Designing a minibinder against an allophanate hydrolase C-terminal domain-containing protein

This site asked a binder to cover hydrophobic side chains while also accommodating exposed backbone groups and charges of both signs, spread across helices, strands and loops. The target was an allophanate hydrolase C-terminal domain-containing protein from Mycobacteriaceae, and the binder was a 73-residue minibinder. The structures were modeled, so every binding effect here is a prediction rather than a measurement.

Target sequence: MSEDLELVVFGAHLRGGPLSHELTDLGARWAGEITTVPRYRMSVLPTDPPKPAVTRVPDGAAGASIMGHRWLLSPRLLGLFLAALPAPMQLGKVEFDDGTWRTGFSCDASADTGPDISHYGSWPAAVAARAV

Starting binder: SERKLTPEEIQRILDNQARQFRGAGNPEFARQALEVLAEVFAEVLEENEGDPEIAARFRKFLAQLRRIFLAEQ

Structure prediction before any mutation:
């Protein structure tokens, strides 16, 4: 018996994004938009293609709210997705403005070295502004 | 429609996570990643209950994690 797990994504795996098929091919189901508490920073990883890094800022530091998409998939399929994640991407726990902590795309703070794009509020907004 | 993971797929997940834990510079980030992994594997372990090969792979992985975290002391 399996129950779905949730994965929140912020970049190429957003519904309609260039890698959303990696989730839909696994049978993942889109479950809506969600936004982080204003405690996060979004920056550009120097990967090819570029990817967002969404990281929690230290206590007391200014942060932003970042829009993401919720996907539902089985533990097995989330495991396969984990197996394929390239460094420095990892999954972690992210705090959302509905009072919940959910599994989301993240990375270690040491990898968060690229341009700060937090003020756009979402990856698509940064792409539309040609900041990435 | 969903098939069971093979031992090789399970090992690939474990190897990738151990590699990422070794590369992490922040213990708190590693802890959060471990919480996610525990959610993923709770069902995998149940589905493979009694399989000594699967149990041995998980035991080896846990030993790797203990060494990583103890080495950071």
């Amino acid at each position: 018996m399996s129950e779905d797990l949730e994965l929140v994504v912020f970049g190429a795996h957003l519904r309609g994004g260039p890698l959303s098929h990696e989730l839909t091919d696994l049978g993942a189901r889109w479950a809506g938009e969600i936004t982080t508490v204003p405690r996060y920073r979004m920056s550009v990883l120097p990967t090819d293609p570029p990817k967002p890094a969404v990281t929690r800022v230290p206590d007391g530091a200014a942060g932003a709210s970042i829009m993401g998409h919720r996907w539902l998939l089985s533990p097995r399929l989330l495991g396969l997705f984990l197996a394929a994640l390239p460094a420095p991407m990892q999954l972690g726990k992210v705090e959302f403005d509905d009072g919940t902590w959910r599994t989301g795309f993240s990375c270690d703070a040491s990898a968060d070295t690229g341009p700060d794009i937090s003020h756009y509020g979402s990856w698509p907004a940064a792409v539309a502004a040609r900041a990435v | 429609s969903e098939r069971k993971l093979t031992p090789e797929e399970i090992q690939r997940i474990l190897d990738n996570q151990a590699r990422q834990f070794r590369g992490a510079g922040n213990p708190e980030f590693a802890r959060q990643a471990l919480e996610v992994l525990a959610e993923v594997f709770a069902e995998v372990l149940e589905e493979n209950e009694g399989d000594p090969e699967i149990a041995a792979r998980f035991r080896k992985f846990l030993a790797q994690l203990r060494r990583i975290f103890l080495a950071e002391q």

At the start, the binder's first helix lay against target G79, L80, A83 and Q90, while its second ran from target D108 past K93 to R76. Each round made one substitution in the current lead, meaning the best design so far, and only improvements were carried forward.

1. L to Y at position 5 reduced predicted binding. In the binder's opening loop, leucine had rested against target R76 and L80. Tyrosine stayed against R76 and hydrogen-bonded to the target backbone at P75 and R76, but it left L80, and binder E43 lost its salt bridge to target R76. The new bonds apparently did not repay those losses.

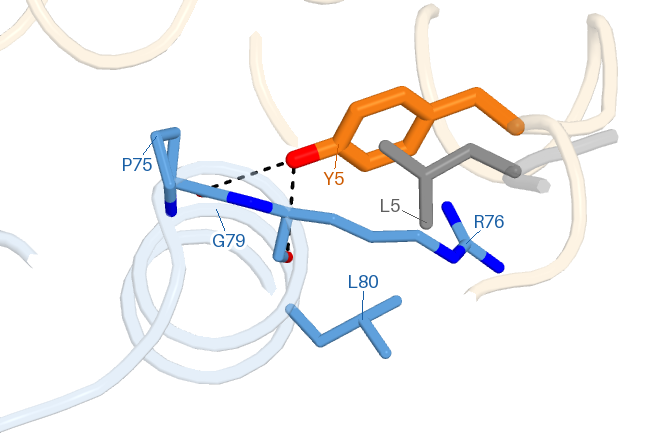
L to Y at position 5, with the old side chain gray, the new one orange, and target P75, R76, G79 and L80 blue. Each close-up shows one of several predicted models, with close polar atoms joined by dashes; the description keeps to bonds found in a majority of the models.

2. I to V at position 13 left predicted binding essentially unchanged. This first-helix residue went from touching target G79 and A83 to touching L82 and A83, so the shorter side chain seemed an adequate replacement in this background.

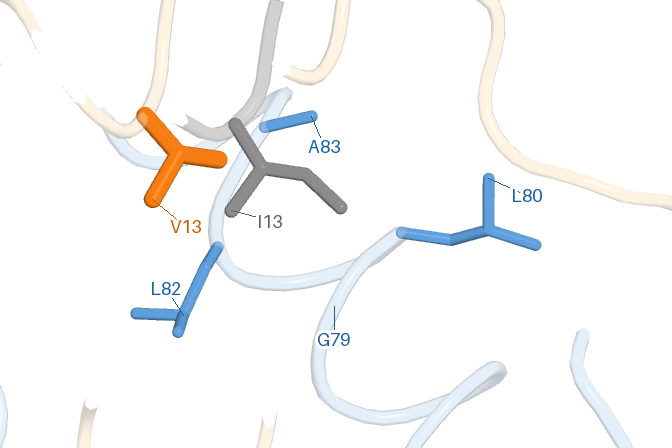
I to V at position 13, beside target G79, L80, L82 and A83.

3. L to F at position 37 made no appreciable difference to expected affinity. Neither side chain kept a stable contact with the target from this spot in the second helix, which probably explains why the aromatic ring added nothing.

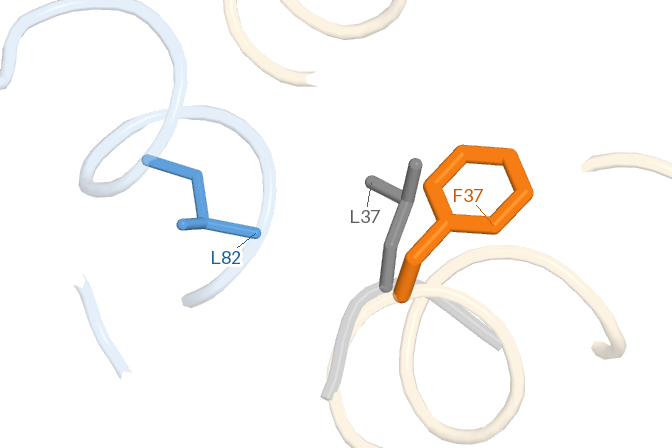
L to F at position 37, with target L82.

4. With A to H at position 24, predicted binding stayed about level. Alanine in this binder loop had only grazed target D108, whereas histidine hydrogen-bonded to target Q90. Such a bond may gain little when it replaces bonds to water.

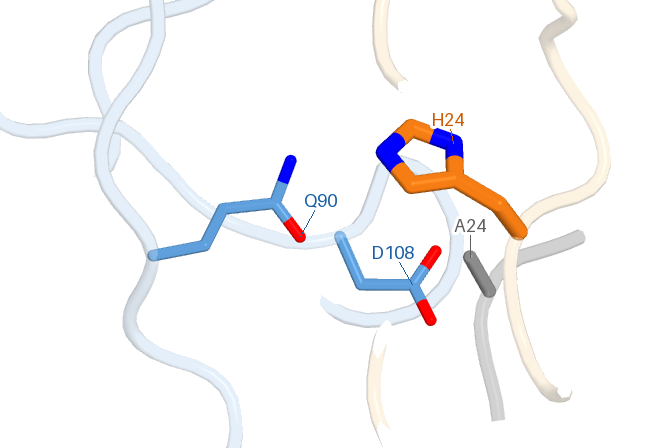
A to H at position 24, near target Q90 and D108.

5. A to Y at position 33 was expected to reduce affinity sharply. The second-helix alanine had just brushed target L91, and the tyrosine variant could not be placed reliably on the target. Lack of room for the ring is plausible, though there were no dependable contacts to confirm it.

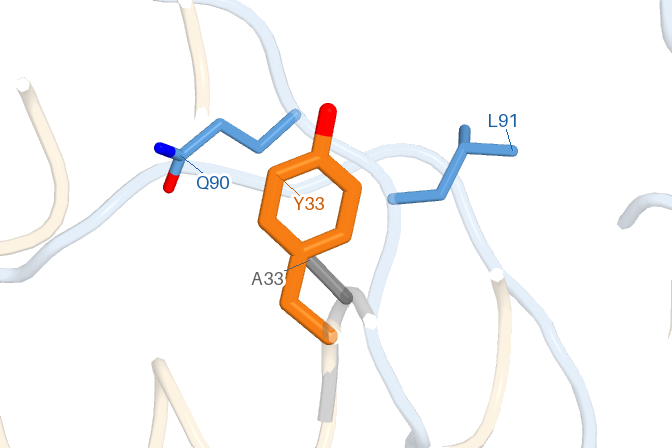
A to Y at position 33, with target Q90 and L91.

6. Q to W at position 32 greatly reduced predicted binding. Glutamine had made only glancing contact with target G92 and K93. With tryptophan, the binding arrangement was uncertain, so a poor fit between its rigid ring and this target strand was only a possibility.

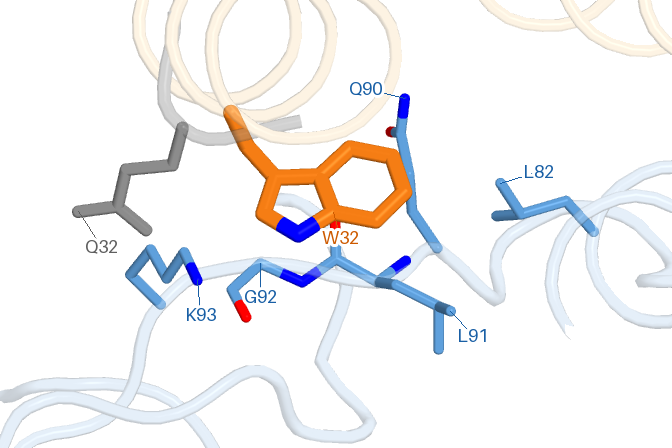
Q to W at position 32, overlaid on the earlier design's pose, with target Q90, L91, G92 and K93.

7. E to A at position 43 improved predicted binding. Glutamate had hydrogen-bonded to the backbone of target S2 and formed a salt bridge with target R76; alanine instead nestled against target L5 and P75. Binder Q17 gained a hydrogen bond to target Q90, although binder E47 lost its own salt bridge to R76. A methyl group probably suited the leucine and proline surface better than a carboxylate did. This variant became the current lead.

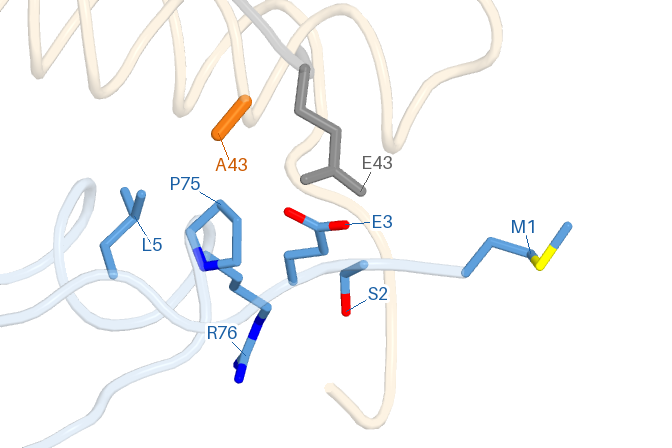
E to A at position 43, among target S2, L5, P75 and R76.

8. After E to K at position 39, the design was predicted to bind more weakly. The second-helix glutamate had formed a salt bridge with target K93. Lysine put a positive charge near that same residue, most likely turning attraction into repulsion.

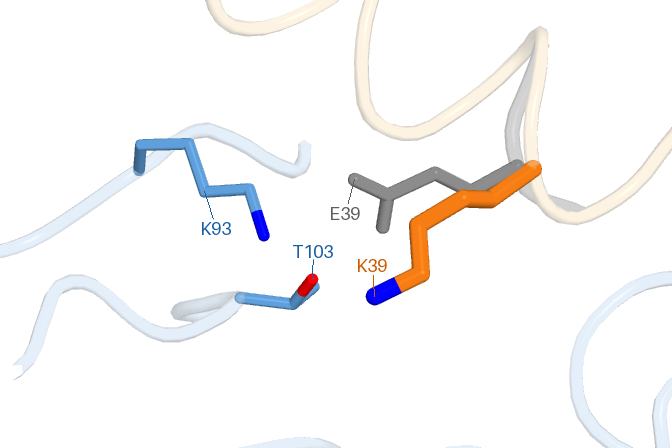
E to K at position 39, with target K93 and T103.

9. Q to I at position 20 was expected to enhance affinity. This first-helix position gave up a hydrogen bond to the backbone of target M89 and settled against target L85 and Q90, while binder R19 gained a hydrogen bond to the L85 backbone. Nonpolar packing, perhaps helped by that new bond, appeared to outweigh the loss. I20 joined A43 in the current lead.

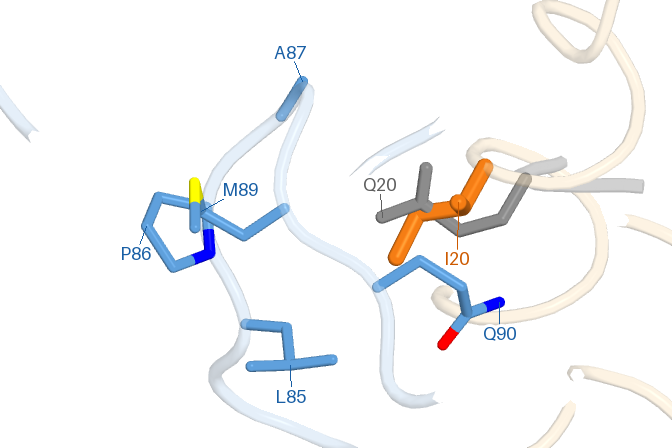
Q to I at position 20, near target L85, A87, M89 and Q90.

10. V to A at position 44 caused a large drop in predicted binding. Valine had leaned on target P75 from the second helix, but alanine made no lasting target contact, and binder E47 also came away from P75. Covering the proline ring seemed to require more than a methyl group here.

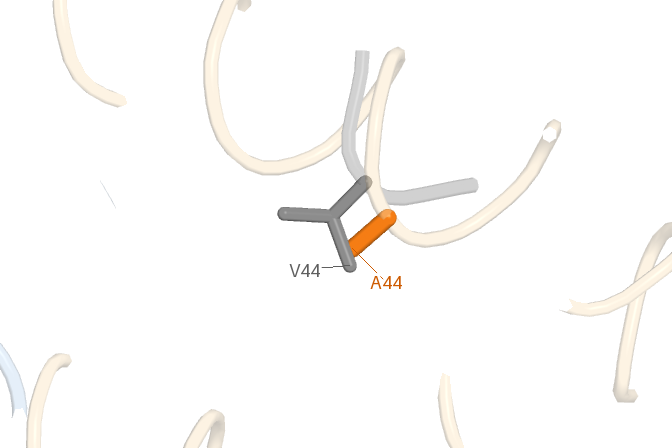
V to A at position 44, with the old binder overlaid on the new pose and no target residue close enough to draw.

11. With V to I at position 40, the binder was predicted to bind more tightly. Both side chains touched target L78 and L82, and binder E47 gained contact with target R76. The extra carbon probably filled the space beside the two leucines more completely. The current lead now carried I40 as well.

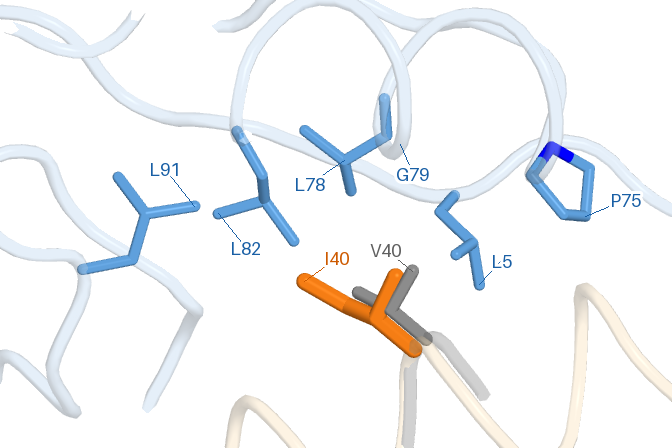
V to I at position 40, among target P75, L78, L82 and L91.

12. Following E to P at position 2, predicted binding was about the same. The binder's opening loop lost a hydrogen bond to target S74, and proline found no consistent partner. That bond, so near the chain's end, apparently contributed little.

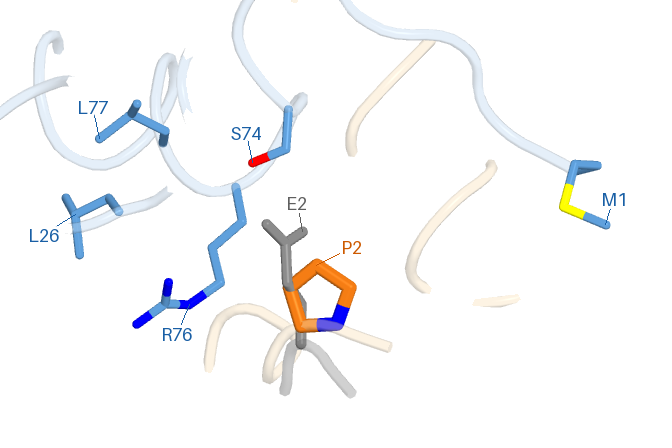
E to P at position 2, near target S74, R76 and L77.

13. I to M at position 20 reduced expected affinity. In the current lead, isoleucine touched target L85, A87 and Q90. Methionine shifted to A87 and P88, and binder E47 lost its packing against target R76. Hydrophobicity alone seemed insufficient, with branched isoleucine fitting better than either flexible methionine or the original glutamine.

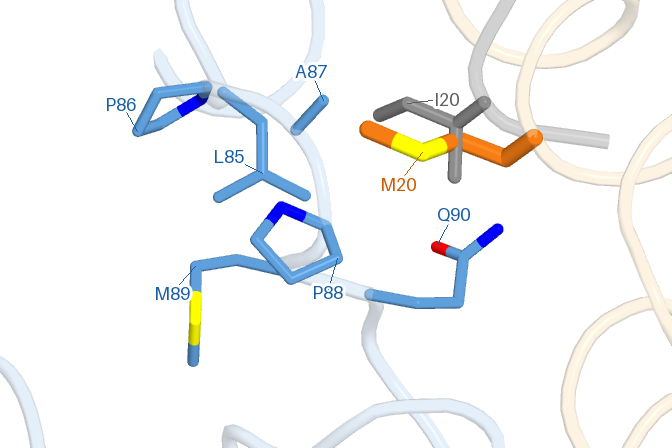
I to M at position 20, with target L85, A87, P88 and Q90.

14. Q to W at position 32, now tried in the updated lead, was predicted to weaken binding severely. Glutamine had lain against target K93, and tryptophan reached target R56 and W101 as well, but binder F29 lost contact with target G92. The bulky ring may have disturbed neighboring packing, which would also fit round 6.

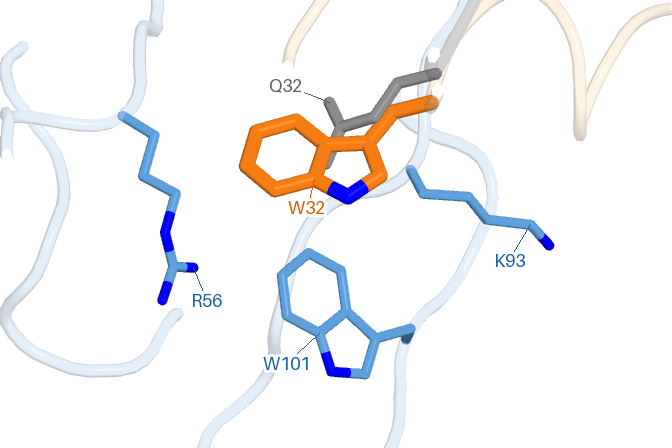
Q to W at position 32, beside target R56, K93 and W101.

15. V to I at position 44 had no clear effect on predicted binding. Isoleucine preserved the contact with target P75. Elsewhere, binder I40 reached target L5, while binder Q17 lost its hydrogen bond to target Q90. Together with round 10, this suggested that valine was already large enough.

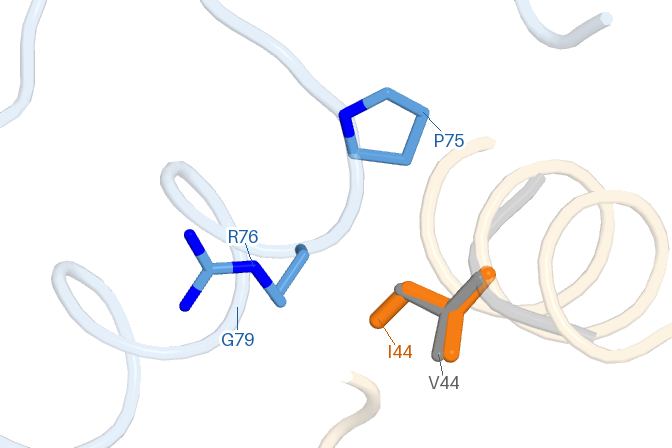
V to I at position 44, with target P75, R76 and G79.

16. E to M at position 9 brought a steep fall in expected affinity. Methionine kept glutamate's contact with target L80 and added A83. However, binder N16, farther along the first helix, lost its packing against A83 and its hydrogen bonds to the target backbone at L82 and A83. Those losses probably outweighed the gains, which included a bond from binder Q17 to the backbone of target M89.

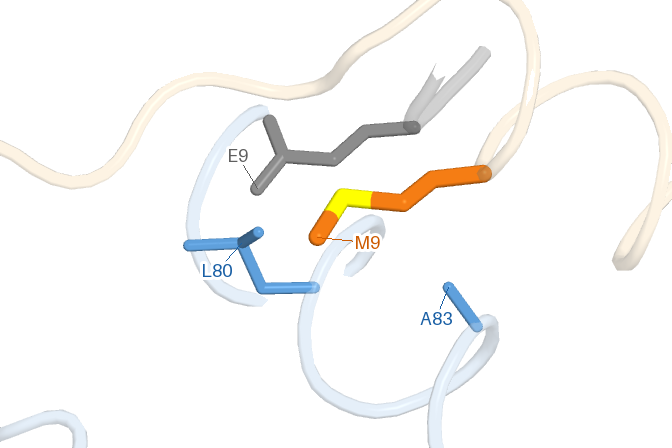
E to M at position 9, near target L80 and A83.

17. I to V at position 13, repeated in the current lead, strongly reduced predicted binding. Isoleucine had spanned target G79, L82 and A83, and valine lost G79. Binder I20 also left target L85, and binder E47 lost its packing and backbone hydrogen bond at target R76. Since this substitution was neutral in round 2, the interface had apparently come to depend more on the longer side chain.

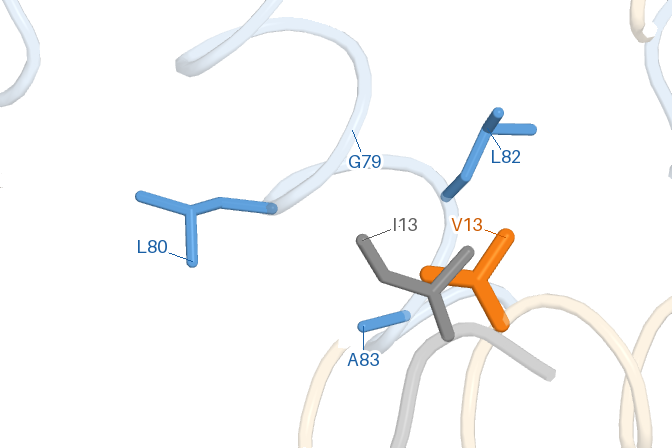
I to V at position 13, with target G79, L80, L82 and A83.

The best design overall came from round 11 and combined E to A at position 43, Q to I at position 20 and V to I at position 40. It was predicted to bind far more tightly than the starting binder, with a confidently modeled interface.

Final binder: SERKLTPEEIQRILDNQARIFRGAGNPEFARQALEVLAEIFAAVLEENEGDPEIAARFRKFLAQLRRIFLAEQ

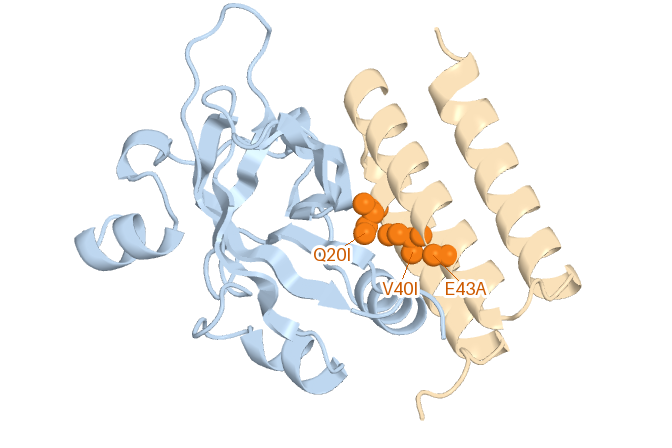
The final complex, with the target pale blue, the binder pale orange, and side chains that differ from the start as orange spheres.

For this target, the predictions favored closely fitted aliphatic side chains. On the binder's first helix, these were I13 against target G79, L82 and A83, and I20 against target L85, A87 and Q90. On the second, they were I40 against target L78 and L82, a small A43 against target L5 and P75, and valine or isoleucine at position 44 over that proline. Binder F29 and V36 also covered the target's strands, though neither was varied.

Around this core, the predictions favored keeping binder E39 opposite target K93, and keeping binder E9, possibly because it preserved the bonds from binder N16 to the target backbone. They argued against large aromatics at binder positions 32 and 33, tyrosine at 5, methionine at 9 or 20, a positive charge at 39, and shortening the final side chains at 13 or 44.